Researcher: The target is a bacterial DUF2190 family protein: MAAATGNRAKLLKPSDKVSYPVAASTNIFKDTMVSTNAAGDAVPTGISAANLFQGFAESRHDNSAGVAGAMRCPVLKEGTCTVIYGPGSPTKALNGKKAYALDDQTVTDTVTTNAPYVGEFVYDDDPDVGPRGLIRIRINKAVN

The starting design is a 76-residue helical minibinder: SSAEERRQRFERARQRMQQMLQRMREAGAGEMTPEEEAISAEFRQAFLAAGPDEFAPQYQRLMQELREIQYRNRQQ

Where does it sit?

Modeller: Its second and third helices face a site made largely of loops. The target offers greasy side chains at Phe29, Ile47, Pro87 and Leu102, acids at Asp103 and Asp104, and several threonines. Every structure and outcome here is a computed prediction, with nothing measured experimentally. Each round mutates the incumbent, the best design so far, and is compared with it.

Researcher: What does R67K do, in helix 3?

Modeller: It is predicted to bind better and becomes the incumbent. Lysine keeps arginine's packing against target Phe29, Asp104 and Gln105 and its salt bridge to Asp104, but drops the one to Asp103. Binder Asp53 gains a backbone hydrogen bond from target Asn114, while binder Leu48 leaves target Leu102. These shifts don't clearly explain the gain.

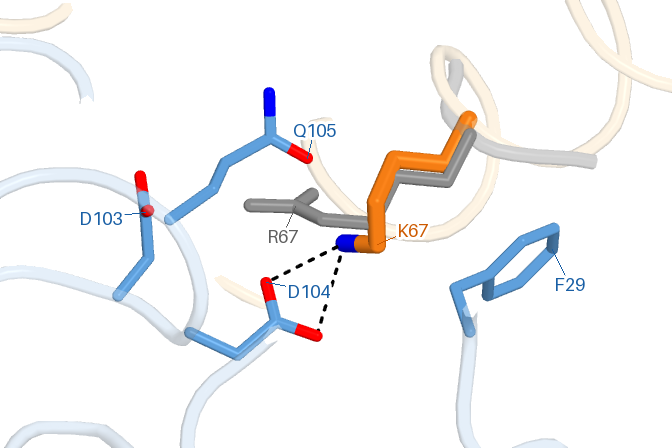
R67K beside target Phe29, Asp103, Asp104 and Gln105, with the old side chain gray, the new one orange and target residues blue. In every panel, a dashed line is a polar contact in that particular model; only those that persist from model to model count as bonds in the text.

Researcher: And D53E with Q64R, on the same helix?

Modeller: The calculation favors the pair, and both carry forward. Arg64 retains glutamine's hydrogen bond to the target's Asn27 backbone and its contact with Phe29, adding packing on Pro44 and Asp104 and a salt bridge to that acid. A long cation plausibly suits this spot. Glu53 trades target Asn114 for Thr113, and binder Glu37 pairs with target Arg132. This round cannot apportion the credit.

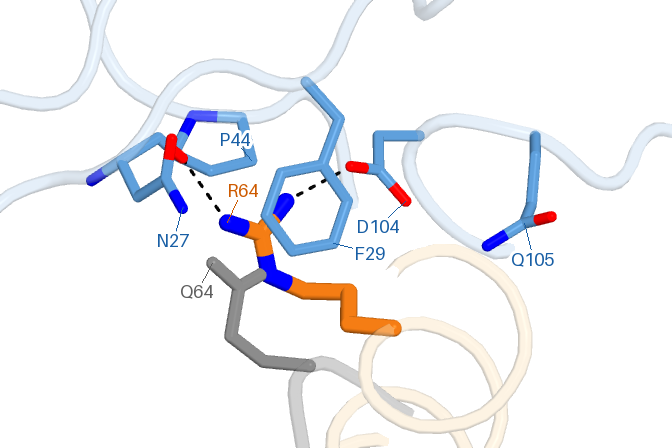
Q64R with target Asn27, Phe29, Pro44, Asp104 and Gln105.

Researcher: What about Q60K, also in helix 3?

Modeller: It is predicted to bind far worse. The binder's Gln60 rests against target Asp103, and with lysine no reliable pose emerges. A nearby acid is apparently not enough to make a cation welcome.

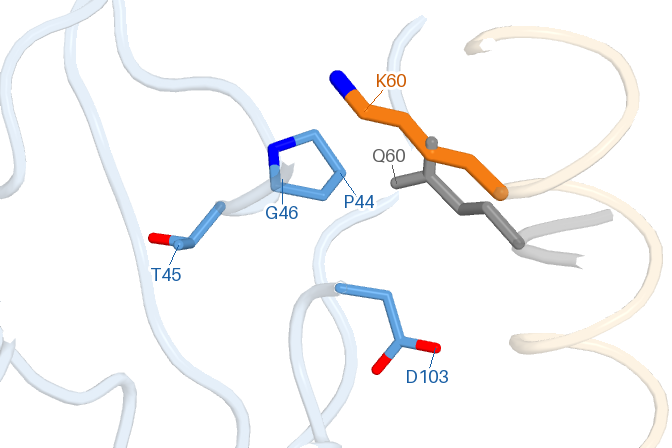
Q60K with target Pro44, Thr45, Gly46 and Asp103.

Researcher: Q60R together with R64Y?

Modeller: Strongly disfavored by the calculation. The model cannot place this binder with confidence. Gln60's contact with target Asp103 and Arg64's salt bridge to target Asp104 are both at stake, so either mutation could be responsible.

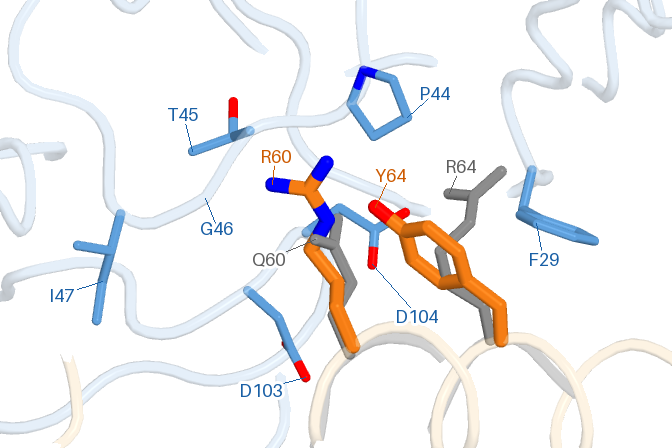
R64Y and Q60R with target Phe29, Pro44, Ile47, Asp103 and Asp104.

Researcher: How about R12E in helix 1 and L48Y in helix 2?

Modeller: Predicted binding improves, making this the incumbent. Tyr48 keeps leucine's contacts with target Gly86, Pro87 and Leu102, reaches Thr108, and hydrogen-bonds to Thr108 and Thr110. A ring tipped with a hydroxyl suits a greasy patch edged by threonines. Binder position 12 makes no lasting target contact either way, so tyrosine is the likelier cause, though it is not tested alone.

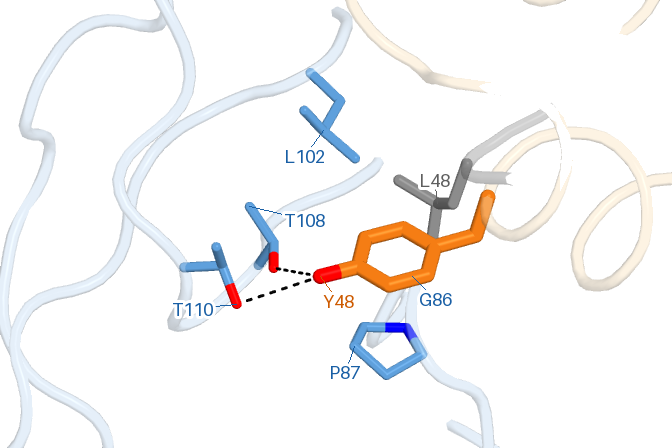
L48Y with target Gly86, Pro87, Leu102, Thr108 and Thr110.

Researcher: E37A in helix 2, combined with R64Q?

Modeller: That is predicted to bind much worse, and its placement is uncertain. The binder's Glu37 now only grazes target Arg132, whereas Arg64 is deeply engaged. I suspect losing the arginine costs more, but the pair cannot show that.

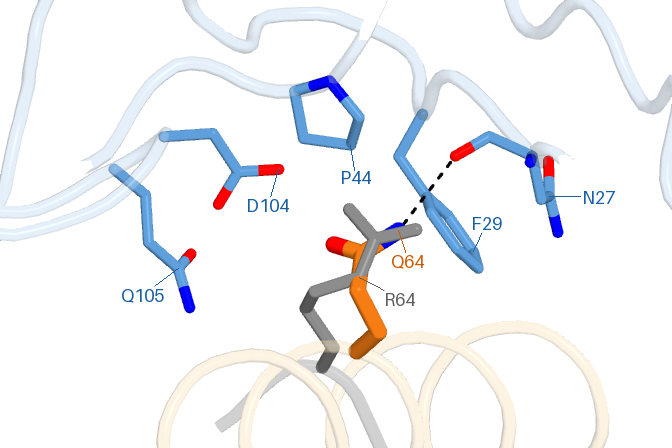
R64Q with target Asn27, Phe29, Pro44, Asp104 and Gln105.

Researcher: And R64Y by itself?

Modeller: The calculation heavily disfavors it. Tyrosine still lies against target Pro44 and Asp104, but loses the salt bridge, the Asn27 hydrogen bond and the Phe29 contact. Binder Lys67 picks up a salt bridge to Asp104, yet bulk and a neighboring charge seem unable to replace arginine.

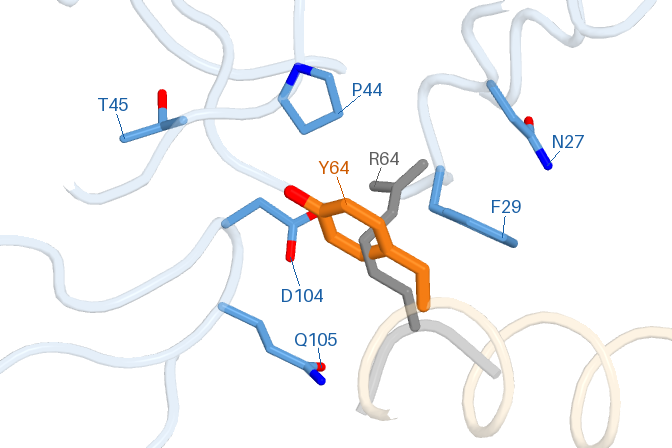
R64Y with target Asn27, Phe29, Pro44 and Asp104.

Researcher: What happens with M63R, one position earlier?

Modeller: Predicted binding falls sharply. The backbone hydrogen bond to target Gln105 survives, but binder Tyr48 loses its bonds to target Thr108 and Thr110, and binder Tyr59 its bond to Thr106. The charged side chain may disturb how the helices sit.

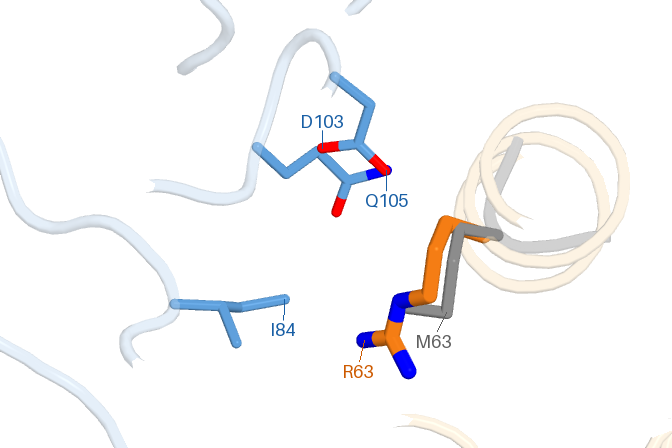
M63R with target Ile84, Asp103 and Gln105.

Researcher: R64Q alone, restoring the starting residue?

Modeller: It is strongly disfavored in the calculation. Of arginine's network, glutamine is left with just a hydrogen bond to target Asp104. Binder Tyr59 and Gln60 also lose packing. This isolates Arg64 as important to the incumbent, probably through its reach and charge together.

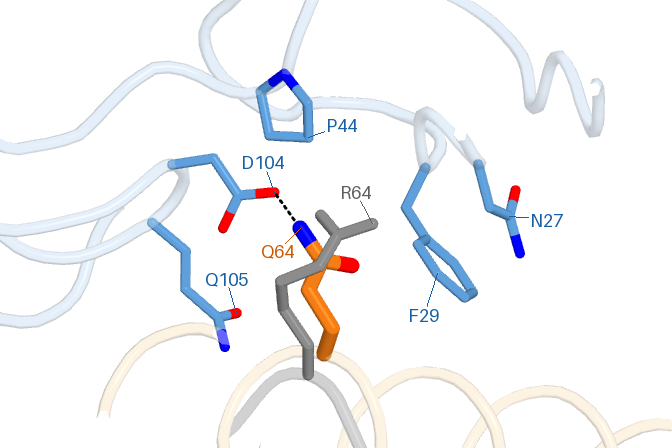
R64Q with target Asn27, Phe29, Pro44, Asp104 and Gln105.

Researcher: P52L and K67T, both in helix 3?

Modeller: Together they are predicted to bind far worse, with no dependable pose. In the incumbent, Pro52 touches target Leu102, while Lys67 lies along target Phe29, Thr32 and Gln105 and hydrogen-bonds to the Lys30 backbone. Threonine may be too short, or leucine may alter the start of the helix.

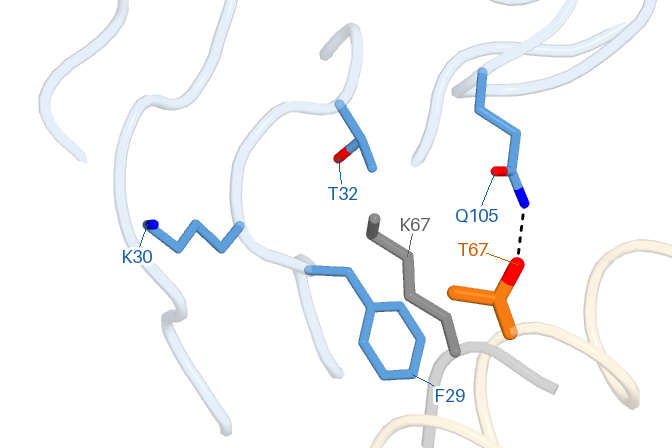
K67T with target Phe29, Lys30, Thr32 and Gln105.

Researcher: What of Y59W with Y71N, along that helix?

Modeller: The calculation disfavors them by a wide margin and settles on no clear arrangement. Tyr59 covers target Asp103 and Thr106, hydrogen-bonding to the latter, and Tyr71 leans on target Arg60. Tryptophan lacks the hydroxyl and asparagine the ring; either loss could matter.

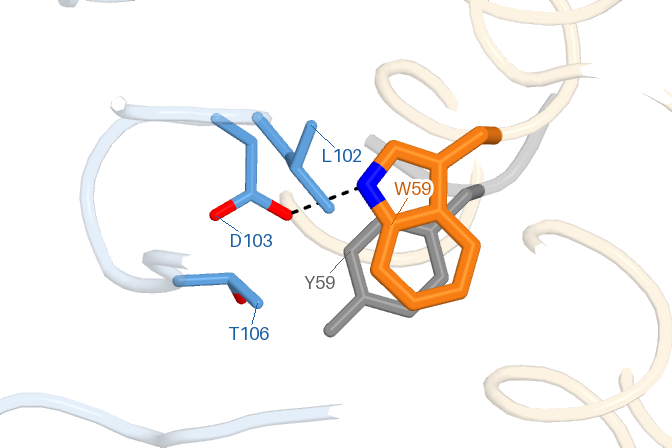
Y59W with target Leu102, Asp103 and Thr106.

Researcher: F47M in helix 2, plus Q60R?

Modeller: Much worse binding is predicted, without a trustworthy pose. Binder Phe47 sits against target Leu102, and binder Gln60 now also hydrogen-bonds to the target's Thr45 backbone. A cation may fit poorly there, as Q60K suggests, but the methionine clouds the comparison.

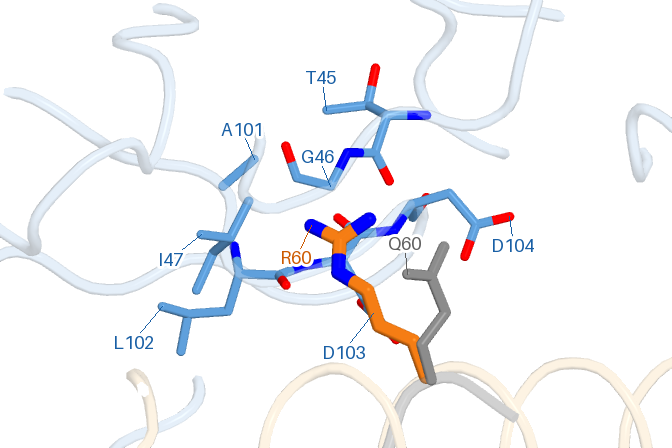
Q60R, laid onto the earlier design's pose, with target Thr45, Gly46, Ile47, Asp103 and Asp104.

Researcher: And R64K?

Modeller: It too is predicted to bind far worse, and the docking becomes uncertain. Charge alone seems insufficient. Arginine's broad guanidinium can serve the target's Asn27 backbone and Asp104 at once, which lysine's single amine may not manage.

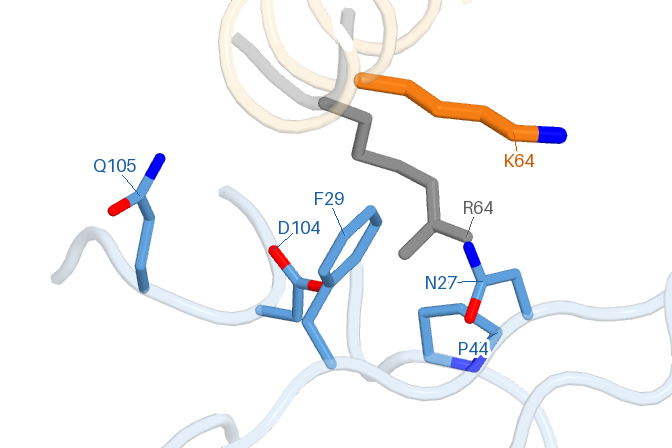
R64K with target Asn27, Phe29, Pro44, Asp104 and Gln105.

Researcher: E53M alongside R64Q?

Modeller: The pair is heavily disfavored, with no convincing computed pose. Glu53 normally touches target Thr112 and Thr113. Since R64Q is costly alone, we learn little about methionine beyond its offering no rescue.

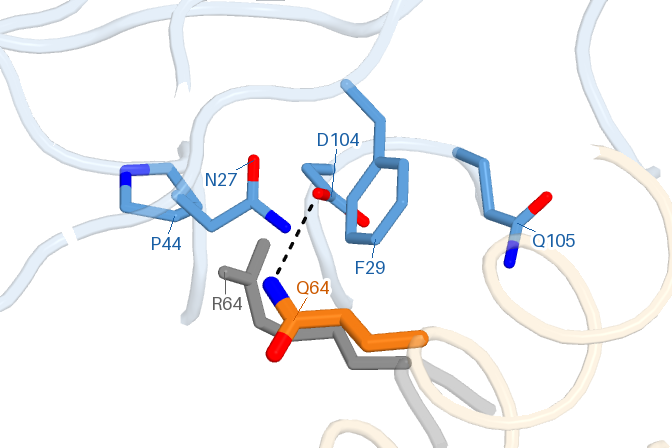
R64Q with target Asn27, Phe29, Pro44, Asp104 and Gln105.

Researcher: Y48I with Q60K?

Modeller: Predicted binding drops steeply, and the model finds no secure placement. Isoleucine cannot make tyrosine's hydrogen bonds to target Thr108 and Thr110, but Q60K is already damaging by itself, so isoleucine's share is unknown.

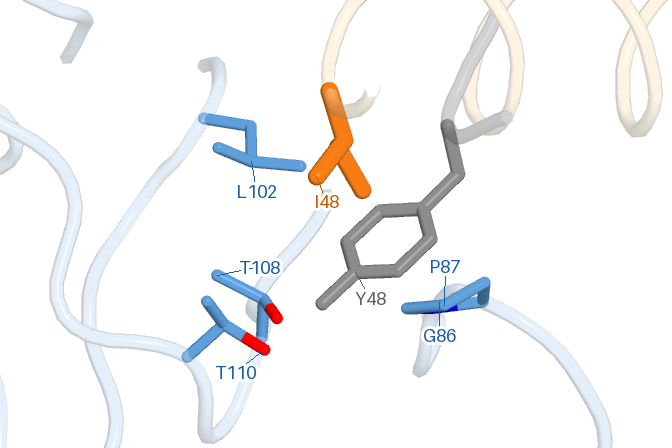
Y48I with target Gly86, Pro87, Leu102, Thr108 and Thr110.

Researcher: What does F47Y do?

Modeller: The calculation strongly disfavors it, leaving the pose unresolved. The binder's Phe47 meets target Leu102, and the added hydroxyl may crowd that nonpolar contact or be buried without a partner.

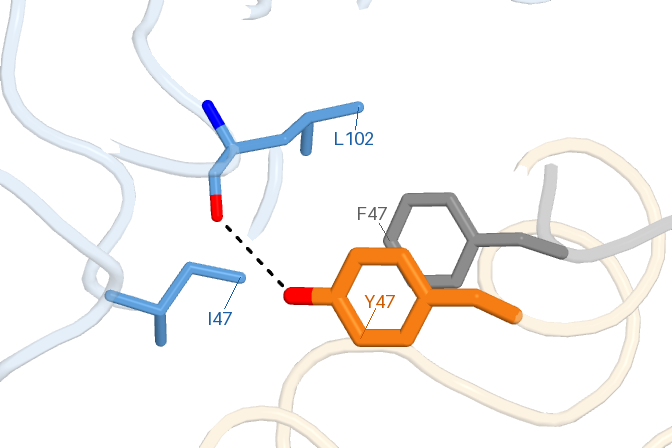
F47Y with target Ile47 and Leu102.

Researcher: And E68D, in helix 3?

Modeller: It is predicted to bind worse. Aspartate keeps both the packing on target Phe29 and the salt bridge to target Arg60, so the contacts don't account for it. Its shorter reach or weaker helix preference might.

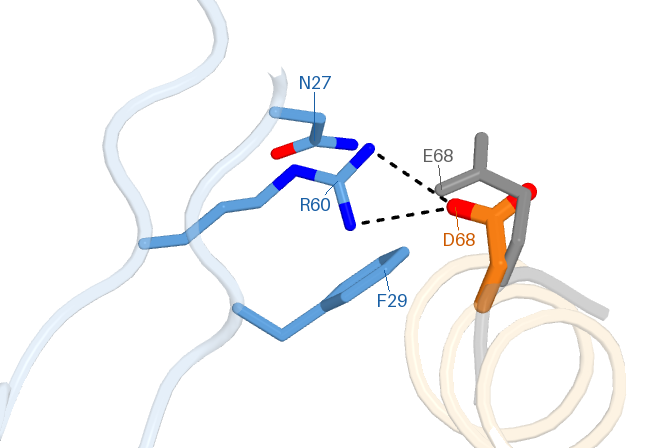
E68D with target Asn27, Phe29 and Arg60.

Researcher: Which design comes out best?

Modeller: The one carrying R12E, L48Y, D53E, Q64R and R67K. It is predicted to bind far better than the start, with a confidently modelled interface: SSAEERRQRFEEARQRMQQMLQRMREAGAGEMTPEEEAISAEFRQAFYAAGPEEFAPQYQRLMRELKEIQYRNRQQ

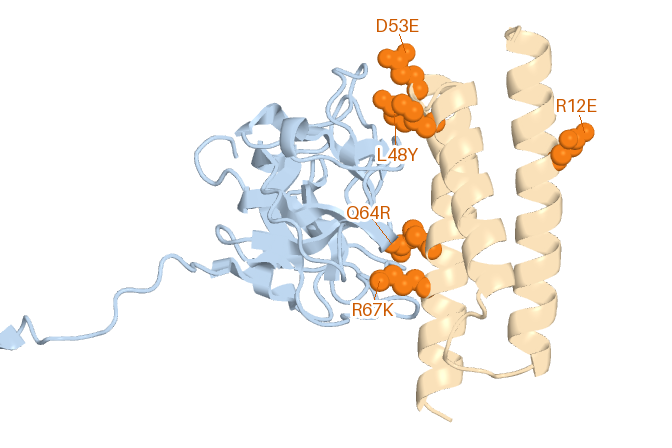
The final complex, with the target pale blue, the binder pale orange and side chains that differ from the start as orange spheres.

Researcher: So what does this target want from a binder?

Modeller: Most clearly, the predictions favor arginine at binder position 64, spanning target Asn27, Phe29, Pro44 and Asp104. They also favor neutral Gln60 near target Thr45 and Asp103, Met63 beside Gln105, and nonpolar Phe47 against Leu102. Near target Phe29, they prefer lysine to arginine at binder position 67 and glutamate to aspartate at 68.

Binder Tyr48 and Tyr59 combine packing with hydrogen bonds to target threonines, though their support comes from paired mutations, as does that for Pro52, Glu53 and Tyr71. The calculations argue against replacing Arg64, even with lysine, putting cations at binder positions 60 or 63, and adding a hydroxyl at 47.